# Side-chain edits in an antibody Fv against an Agrobacterium DUF982 protein

The site on this DUF982 domain-containing protein from Agrobacterium poses a mixed chemical problem. Its helices present hydrophobic side chains beside acidic and basic ones, so a binder must cover nonpolar surface while accommodating charges that are costly to remove from water.

Target sequence: MSGPSARWSAPVEFNFPSNGSYEVGGPFEALVHMTEQWPAVQGPNFVRARSACRAALAGHKSVDDARTAFEAAVAEARHRH

Starting Fv: VH: QVQLQESGPGLVKPSETLSLTCTVSGFPVSSADNHWVRQAPGKGLEWLGVISKSGSTNYNTPFTSRLTISVDTSKNQFSLKLSSVTAADTAVYYCARDHKHTIKHWGQGTLVTVSS VL: EIVLTQSPDFQSVTPKEKVTITCRASQSVVIFVHWYQQKPDQSPKLLIKHIGILWSGIPSRFSGSGSGTDFTLTINSLEAEDAATYYCQQNEKKQYTFGQGTKLEIK

In silico complex, binder last:
């Protein structure tokens, strides 16, 4: 399924220090979150996740590939320890 | 609470420079991307340009040779200069604040008439 | 340059009707389309960001949908206060553009 209603089988759950926890259920929500609420320093996994979510919304990439890319971007953003 | 207020002359002669200032209240002017948008009487909205949080500018293509957007952080203001104006530049001019990649706050608008 | 074309340009509508306004982009804007309402002699007001996310304080009779190049604003059970001009706007790229506007008048 493509478009804004596309969903992952399980949400990606995470938190950033000042914002509490999030559940992100698909590439639309992921892309909105990456646009509005991502930390200022953005690495290569952020770039890949943004591209993968855009492609999944266009129907050119699987939602599973976008989920994997987004998880990597979340891990990258949380790497402050 | 964010407030934006345009100020400047309401009448400008052809070939002169239109100069407007937007005073931002409630947040630092540098905390958002700041836009100018205009609307000719009876017409639609026309995006003019933006100055980003970092001070980078991006202008609508037809205006690149005539438009300057700048910021003054000490006064919490950003400004518009549009050179070589004609009657086609008569419009209501809005300043607008783009926070988190969406324009959310608009000034009240100020009418600028270009007339000889 | 991304051109946004709205349809219709103008519509005279009866209260309680469902109203649909369309916005077509000349190339994909992914999810980066937003809708604004402008009442006579007022500044524009954000209604919907990113296709279909209602902005704070906007009544639930407004909804947005679409993807890629084709987007729709829907007003369910129109009210008299909804008489206004509606604009779609995109910011997929650094060049922001607005649609030409759709004016709704109430009979």
């Amino acid at each position: 399924m493509s478009g804004p209603s596309a969903r992952w089988s399980a949400p990606v759950e995470f938190n950033f220090p000042s914002n509490g926890s999030y559940e992100v259920g698909g590439p639309f929500e992921a892309l909105v979150h990456m646009t509005e609420q991502w930390p200022a320093v953005q690495g290569p996994n952020f770039v890949r996740a943004r591209s993968a979510c855009r492609a999944a919304l266009a129907g050119h990439k699987s939602v599973d590939d976008a989920r994997t890319a987004f998880e990597a971007a979340v891990a990258e953003a949380r790497h402050r320890h | 609470q964010v407030q934006l207020q345009e100020s400047g002359p309401g009448l400008v002669k052809p070939s002169e420079t239109l100069s407007l200032t937007c005073t931002v209240s409630g947040f630092p002017v540098s905390s958002a991307d700041n836009h100018w948008v205009r609307q000719a009487p009876g017409k639609g909205l026309e995006w003019l340009g933006v100055i980003s949080k970092s001070g980078s500018t991006n202008y609508n293509t037809p205006f690149t040779s005539r438009l300057t957007i700048s910021v003054d952080t000490s006064k919490n203001q950003f400004s518009l200069k549009l050179s070589s104006v004609t009657a086609a530049d008569t419009a209501v001019y809005y300043c607008a604040r783009d926070h988190k990649h969406t324009i959310k706050h608009w000034g009240q608008g100020t009418l600028v008439t270009v007339s000889s | 340059e991304i051109v946004l074309t709205q349809s219709p340009d103008f519509q005279s509508v009866t209260p309680k009707e469902k109203v649909t306004i369309t916005c077509r982009a000349s190339q994909s804007v992914v999810i980066f389309v937003h809708w604004y309402q402008q009442k006579p002699d007022q500044s524009p007001k954000l209604l919907i960001k990113h296709i279909g996310i209602l902005w704070s304080g906007i009544p639930s009779r407004f909804s947005g949908s679409g993807s890629g190049t084709d987007f729709t604003l829907t007003i369910n059970s129109l009210e008299a206060e909804d008489a206004a001009t509606y604009y779609c706007q995109q910011n997929e790229k650094k060049q922001y553009t607005f649609g030409q506007g759709t004016k709704l008048e109430i009979k």

All structures and binding changes are computed, by a model that assesses predicted interfaces, and none is measured. Numbering runs sequentially along each chain and follows no antibody convention.

Initially, light-chain I31, F32, H50 and I53 cover the patch formed by target F28, L31, V32 and T35, with heavy-chain H101 also against T35. Light-chain K49 and H50 and heavy-chain K100 meet target E36, while light-chain V30 and E92 meet target R54. Each variant is made from the best design so far and compared with it.

## Light-chain F32->Y

The predicted effect of F32->Y on binding is a large reduction. In CDR-L1, the phenylalanine rests against target L31 and T35, whereas the tyrosine variant cannot be placed reliably. The added hydroxyl may demand room or a polar partner that this spot lacks.

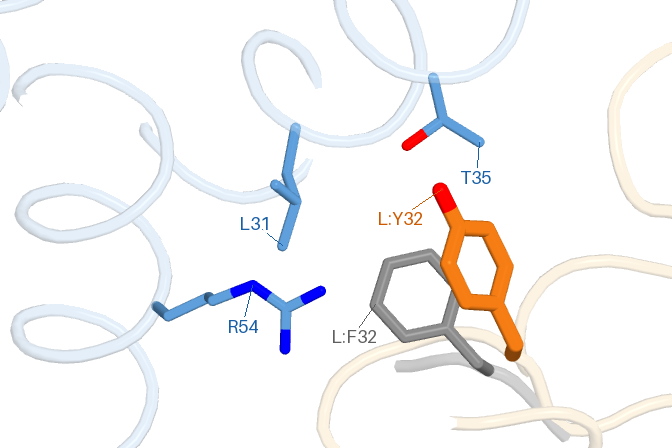
Light-chain F32->Y laid onto the earlier pose, with the old side chain gray, the new one orange, and target L31, T35 and R54 blue. In every panel, a dashed line is a polar contact in that particular model; some don't hold up in repeat predictions, and the text doesn't count them.

## Light-chain G52->K

Should the binder carry G52->K, its affinity is expected to hold about steady. This CDR-L2 glycine has no persistent target contact. Lysine reaches target F28, and heavy-chain K100 gains a hydrogen bond to the backbone of target E36. These additions bring no evident advantage, and glycine stays.

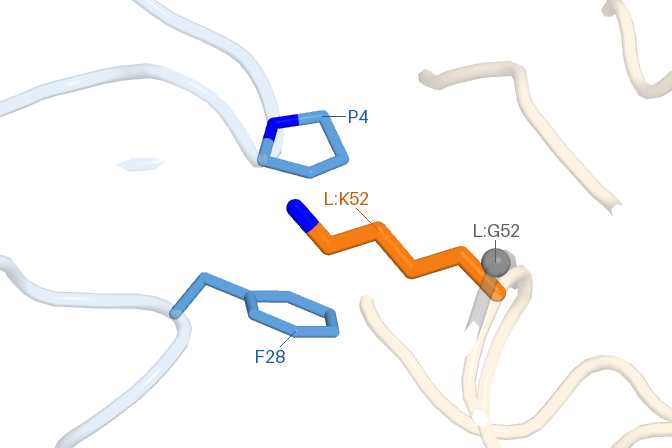
Light-chain G52->K with target P4 and F28.

## Heavy-chain K100->R

Relative to the best design so far, K100->R greatly weakens the modelled association. The CDR-H3 lysine lies against target E36, and with arginine no dependable arrangement emerges. Since both are positive, the broader guanidinium group may simply fit poorly.

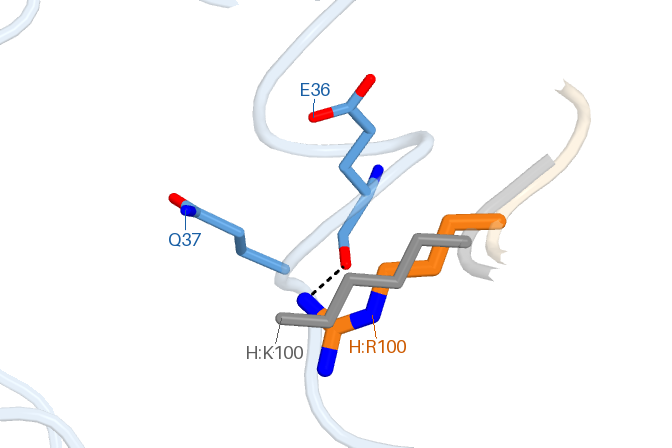
Heavy-chain K100->R with target E36 and Q37.

## Heavy-chain T102->S

What T102->S does to predicted binding is reduce it sharply. The threonine makes no consistent target contact and the serine variant's placement is uncertain, so contacts do not explain the loss. Threonine's branched side chain might help shape CDR-H3.

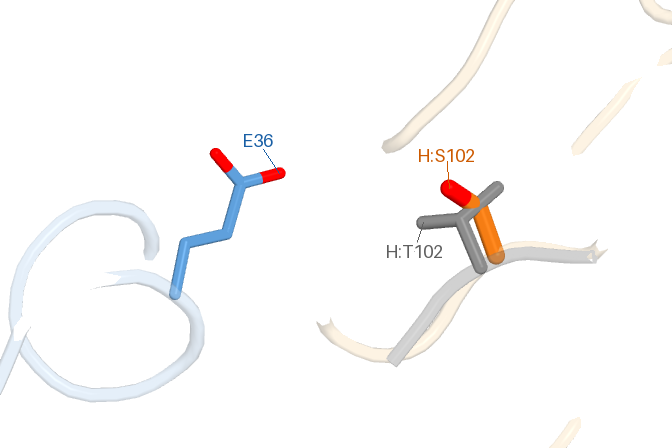
Heavy-chain T102->S superimposed on the earlier pose, with target E36.

## Light-chain H50->Y

With H50->Y, the binder is predicted to hold the target more tightly. The CDR-L2 histidine touches target V32 and hydrogen-bonds to target E36. Tyrosine preserves both interactions and adds packing against target F28 and E36. Its larger ring probably spans more of the hydrophobic patch while its hydroxyl serves the carboxylate. The edit is carried forward.

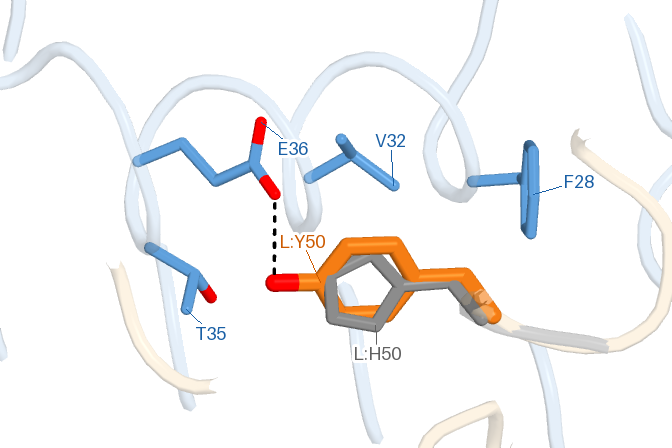
Light-chain H50->Y with target F28, V32, T35 and E36.

## Light-chain F32->W

When F32->W is introduced, computed binding declines steeply. In the best design so far, the phenylalanine only grazes target T35 and R54, yet tryptophan leaves the complex without a trustworthy geometry. The indole may be too bulky, since light contact with the target need not mean spare room.

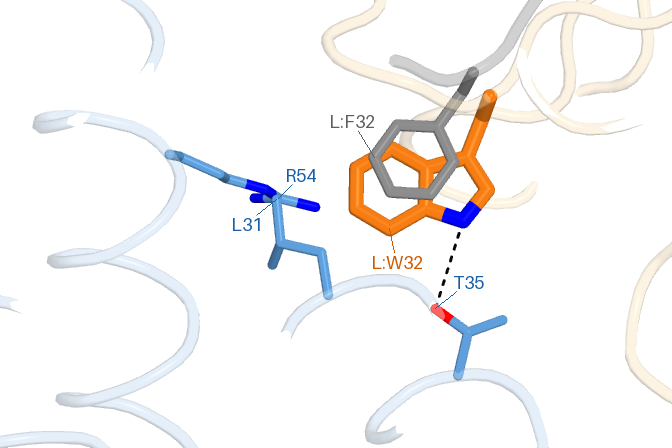
Light-chain F32->W with target L31, T35 and R54.

## Light-chain Y50->P

Judged against the best design so far, Y50->P brings a large predicted loss of binding. Tyrosine contacts target F28, V32 and E36, while the proline variant has no reliable placement. Proline lacks both the aromatic surface and a hydrogen-bond donor for E36, and it may also distort CDR-L2.

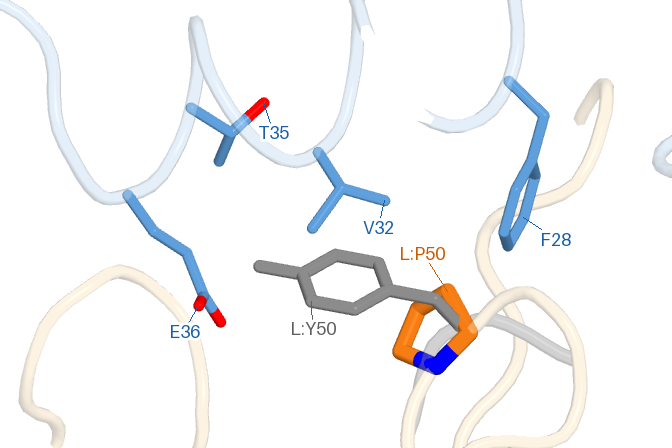
Light-chain Y50->P laid onto the earlier pose, with target F28, V32, T35 and E36.

## Light-chain K49->S

Should the binder carry K49->S, its affinity is expected to fall substantially. Although it belongs to the framework, this lysine forms a salt bridge with target E36. How the serine variant would sit is unresolved, but a short, neutral side chain cannot supply that charge pairing, which plausibly accounts for the loss.

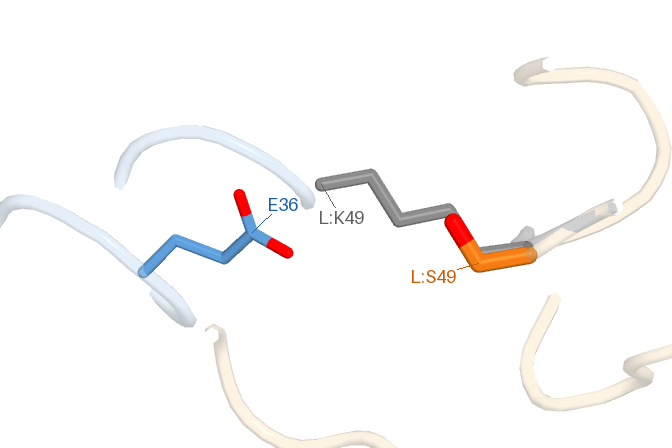
Light-chain K49->S superimposed on the earlier pose, with target E36.

## Light-chain V30->D

V30->D markedly weakens the predicted association. The CDR-L1 valine leans on target R54. Aspartate could in principle pair with that arginine, but the model finds no convincing bound arrangement. The position may need nonpolar contact, and another carboxylate could be unwelcome where light-chain E92 already engages the charge.

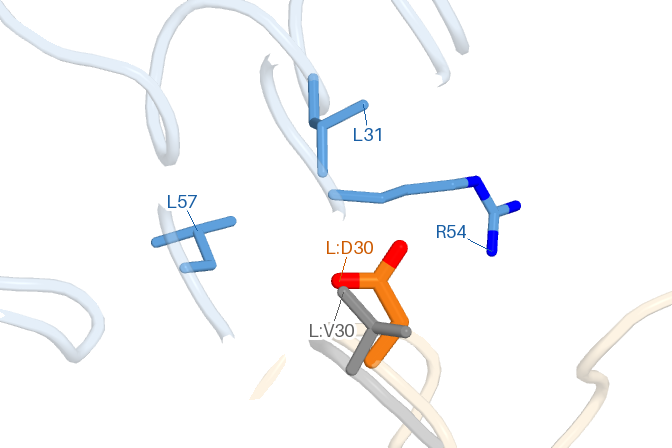
Light-chain V30->D laid onto the earlier pose, with target L31, R54 and L57.

## Light-chain G52->K in the Y50 background

What G52->K does to computed binding in this background is improve it. Where glycine has no lasting contact, lysine packs against target F28 and hydrogen-bonds to the backbone of target P4, in a loop. That bond is absent from the earlier, neutral variant, which differs only in having light-chain H50. Tyrosine, which also touches target F28, may help orient the lysine. K52 is carried forward with Y50.

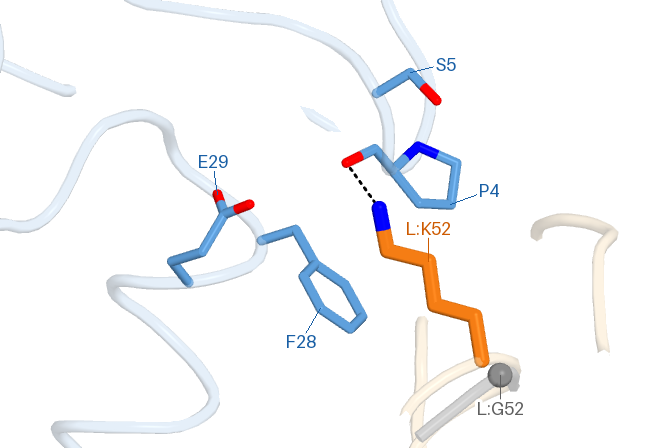
Light-chain G52->K with target P4, S5, F28 and E29.

## Light-chain I53->V

With I53->V, the binder is expected to grip the target much less tightly. The CDR-L2 isoleucine touches target F28 and V32, whereas valine retains only F28. Shortening the side chain by a carbon probably leaves a gap over the hydrophobic patch.

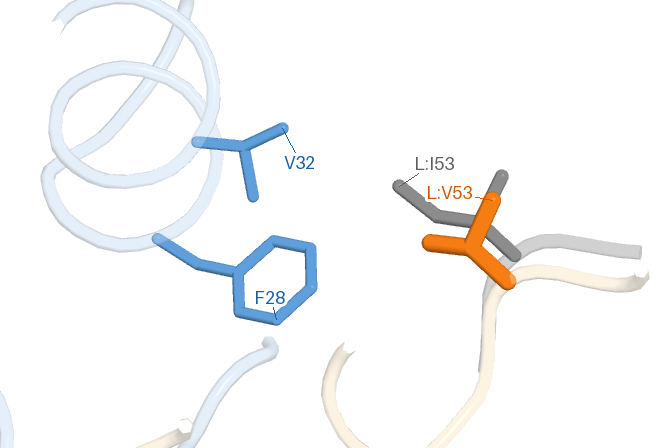
Light-chain I53->V with target F28 and V32.

## Light-chain Y50->K

When Y50->K enters the best design so far, predicted binding drops sharply. Tyrosine covers target F28 and V32 while hydrogen-bonding to target E36, and the lysine variant cannot be positioned with confidence. A charge complementary to E36 apparently does not substitute for the ring's packing.

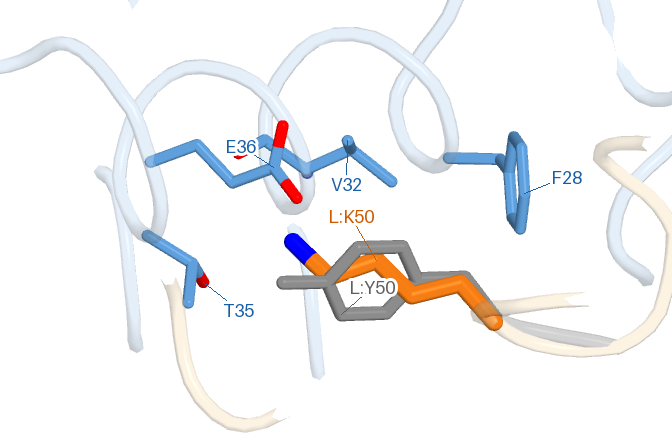
Light-chain Y50->K superimposed on the earlier pose, with target F28, V32, T35 and E36.

## Light-chain F32->L

The computed effect of F32->L is a large reduction in binding. Phenylalanine now sits against target L31, while leucine keeps no stable contact. Gains elsewhere do not compensate: heavy-chain K100 hydrogen-bonds to the target E36 backbone, and light-chain I31 and Y50 reach target V32 and T35, respectively. Together with the tyrosine and tryptophan variants, this suggests a close requirement for phenylalanine's size and shape.

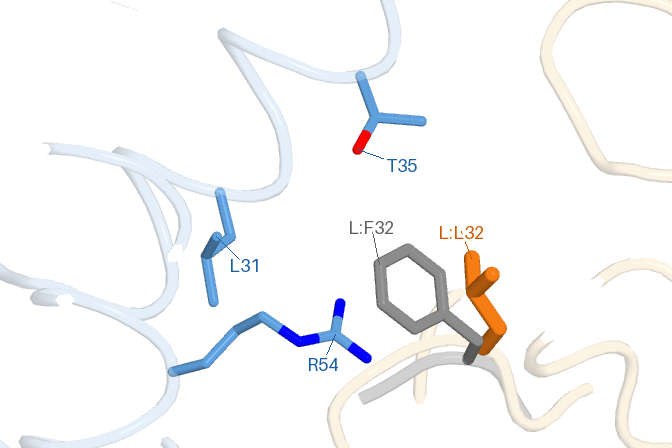
Light-chain F32->L with target L31, T35 and R54.

## Light-chain Q95->P

Should the binder carry Q95->P, its predicted affinity rises. Neither residue makes sustained contact with the target, so contacts offer no explanation. Proline is common here in kappa light chains and may stabilize the CDR-L3 conformation that presents light-chain E92. The edit is carried forward.

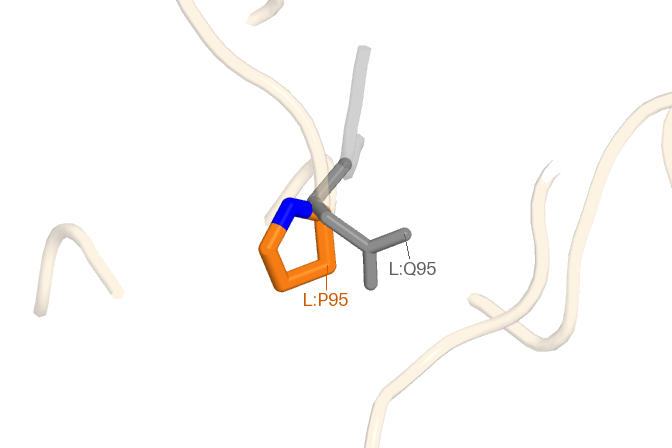
Light-chain Q95->P, with no target residue near enough to be drawn.

## Light-chain E92->Q

Relative to the best design so far, E92->Q greatly weakens the computed association. The CDR-L3 glutamate's salt bridge with target R54 becomes a hydrogen bond from glutamine. Because the side chains are similar in size, the missing negative charge is the likely cause.

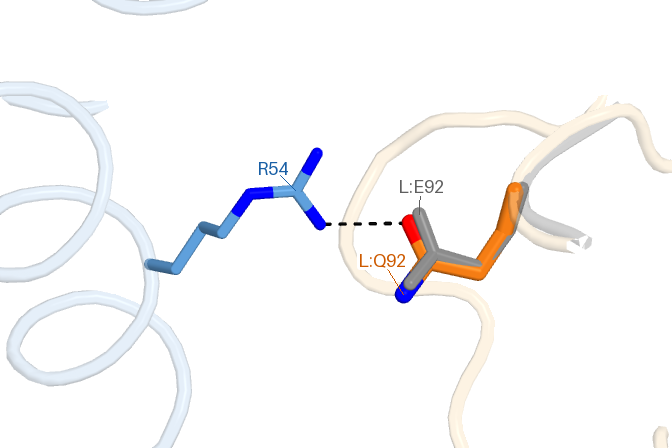
Light-chain E92->Q with target R54.

## Light-chain I53->F

What I53->F does to modelled binding is reduce it severely. Phenylalanine keeps isoleucine's contact with target F28 but loses target V32. Light-chain Y50 also loses its packing against target F28, and light-chain K52 its bond to the target P4 backbone. The ring probably crowds its neighbours, so both this and the valine variant point to a need for isoleucine's shape.

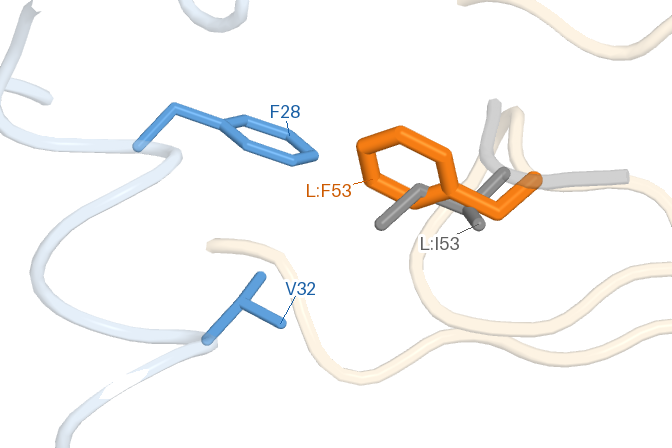
Light-chain I53->F with target F28 and V32.

## Light-chain H50->Y/G52->K/Q95->P

The best design overall carries light-chain H50->Y/G52->K/Q95->P and an unchanged heavy chain. It is predicted to bind far better than the starting Fv. Its interface is modelled with confidence and also places light-chain I51 and S67 against target P4.

Final Fv: VH: QVQLQESGPGLVKPSETLSLTCTVSGFPVSSADNHWVRQAPGKGLEWLGVISKSGSTNYNTPFTSRLTISVDTSKNQFSLKLSSVTAADTAVYYCARDHKHTIKHWGQGTLVTVSS VL: EIVLTQSPDFQSVTPKEKVTITCRASQSVVIFVHWYQQKPDQSPKLLIKYIKILWSGIPSRFSGSGSGTDFTLTINSLEAEDAATYYCQQNEKKPYTFGQGTKLEIK

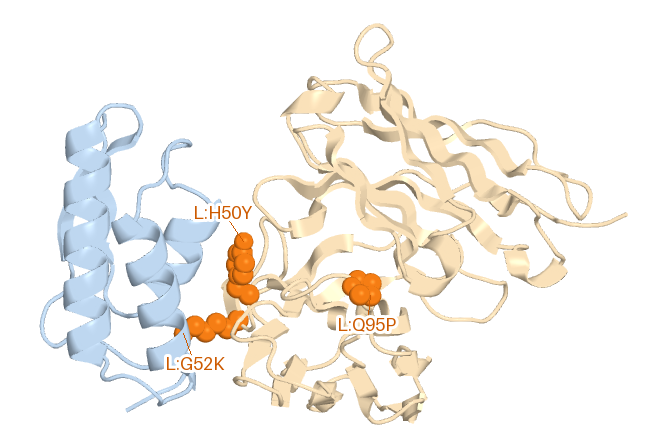
The final complex, with the target pale blue, the binder pale orange, and side chains that differ from the start as orange spheres.

## What the target asks of a binder

The predictions favor closely fitted hydrophobic cover over target F28, L31 and V32, supplied by light-chain I31, F32, Y50 and I53. Among the residues compared, they prefer phenylalanine at 32, isoleucine at 53 and, at 50, a tyrosine that also hydrogen-bonds to target E36.

Around this patch they favor opposite charges, with light-chain K49 facing target E36 and light-chain E92 facing target R54, supported by packing from heavy-chain K100 and light-chain V30. Light-chain K52 helps when Y50 is present, reaching the target P4 backbone. Light-chain P95 and heavy-chain T102 are preferred without direct contact, perhaps for loop shape.

The predictions disfavor neutralizing either salt bridge, replacing the ring at light-chain 50 with proline or lysine, putting aspartate at light-chain 30, and resizing light-chain 32 or 53 in either direction. Even conservative edits such as heavy-chain K100->R and T102->S carry large predicted costs.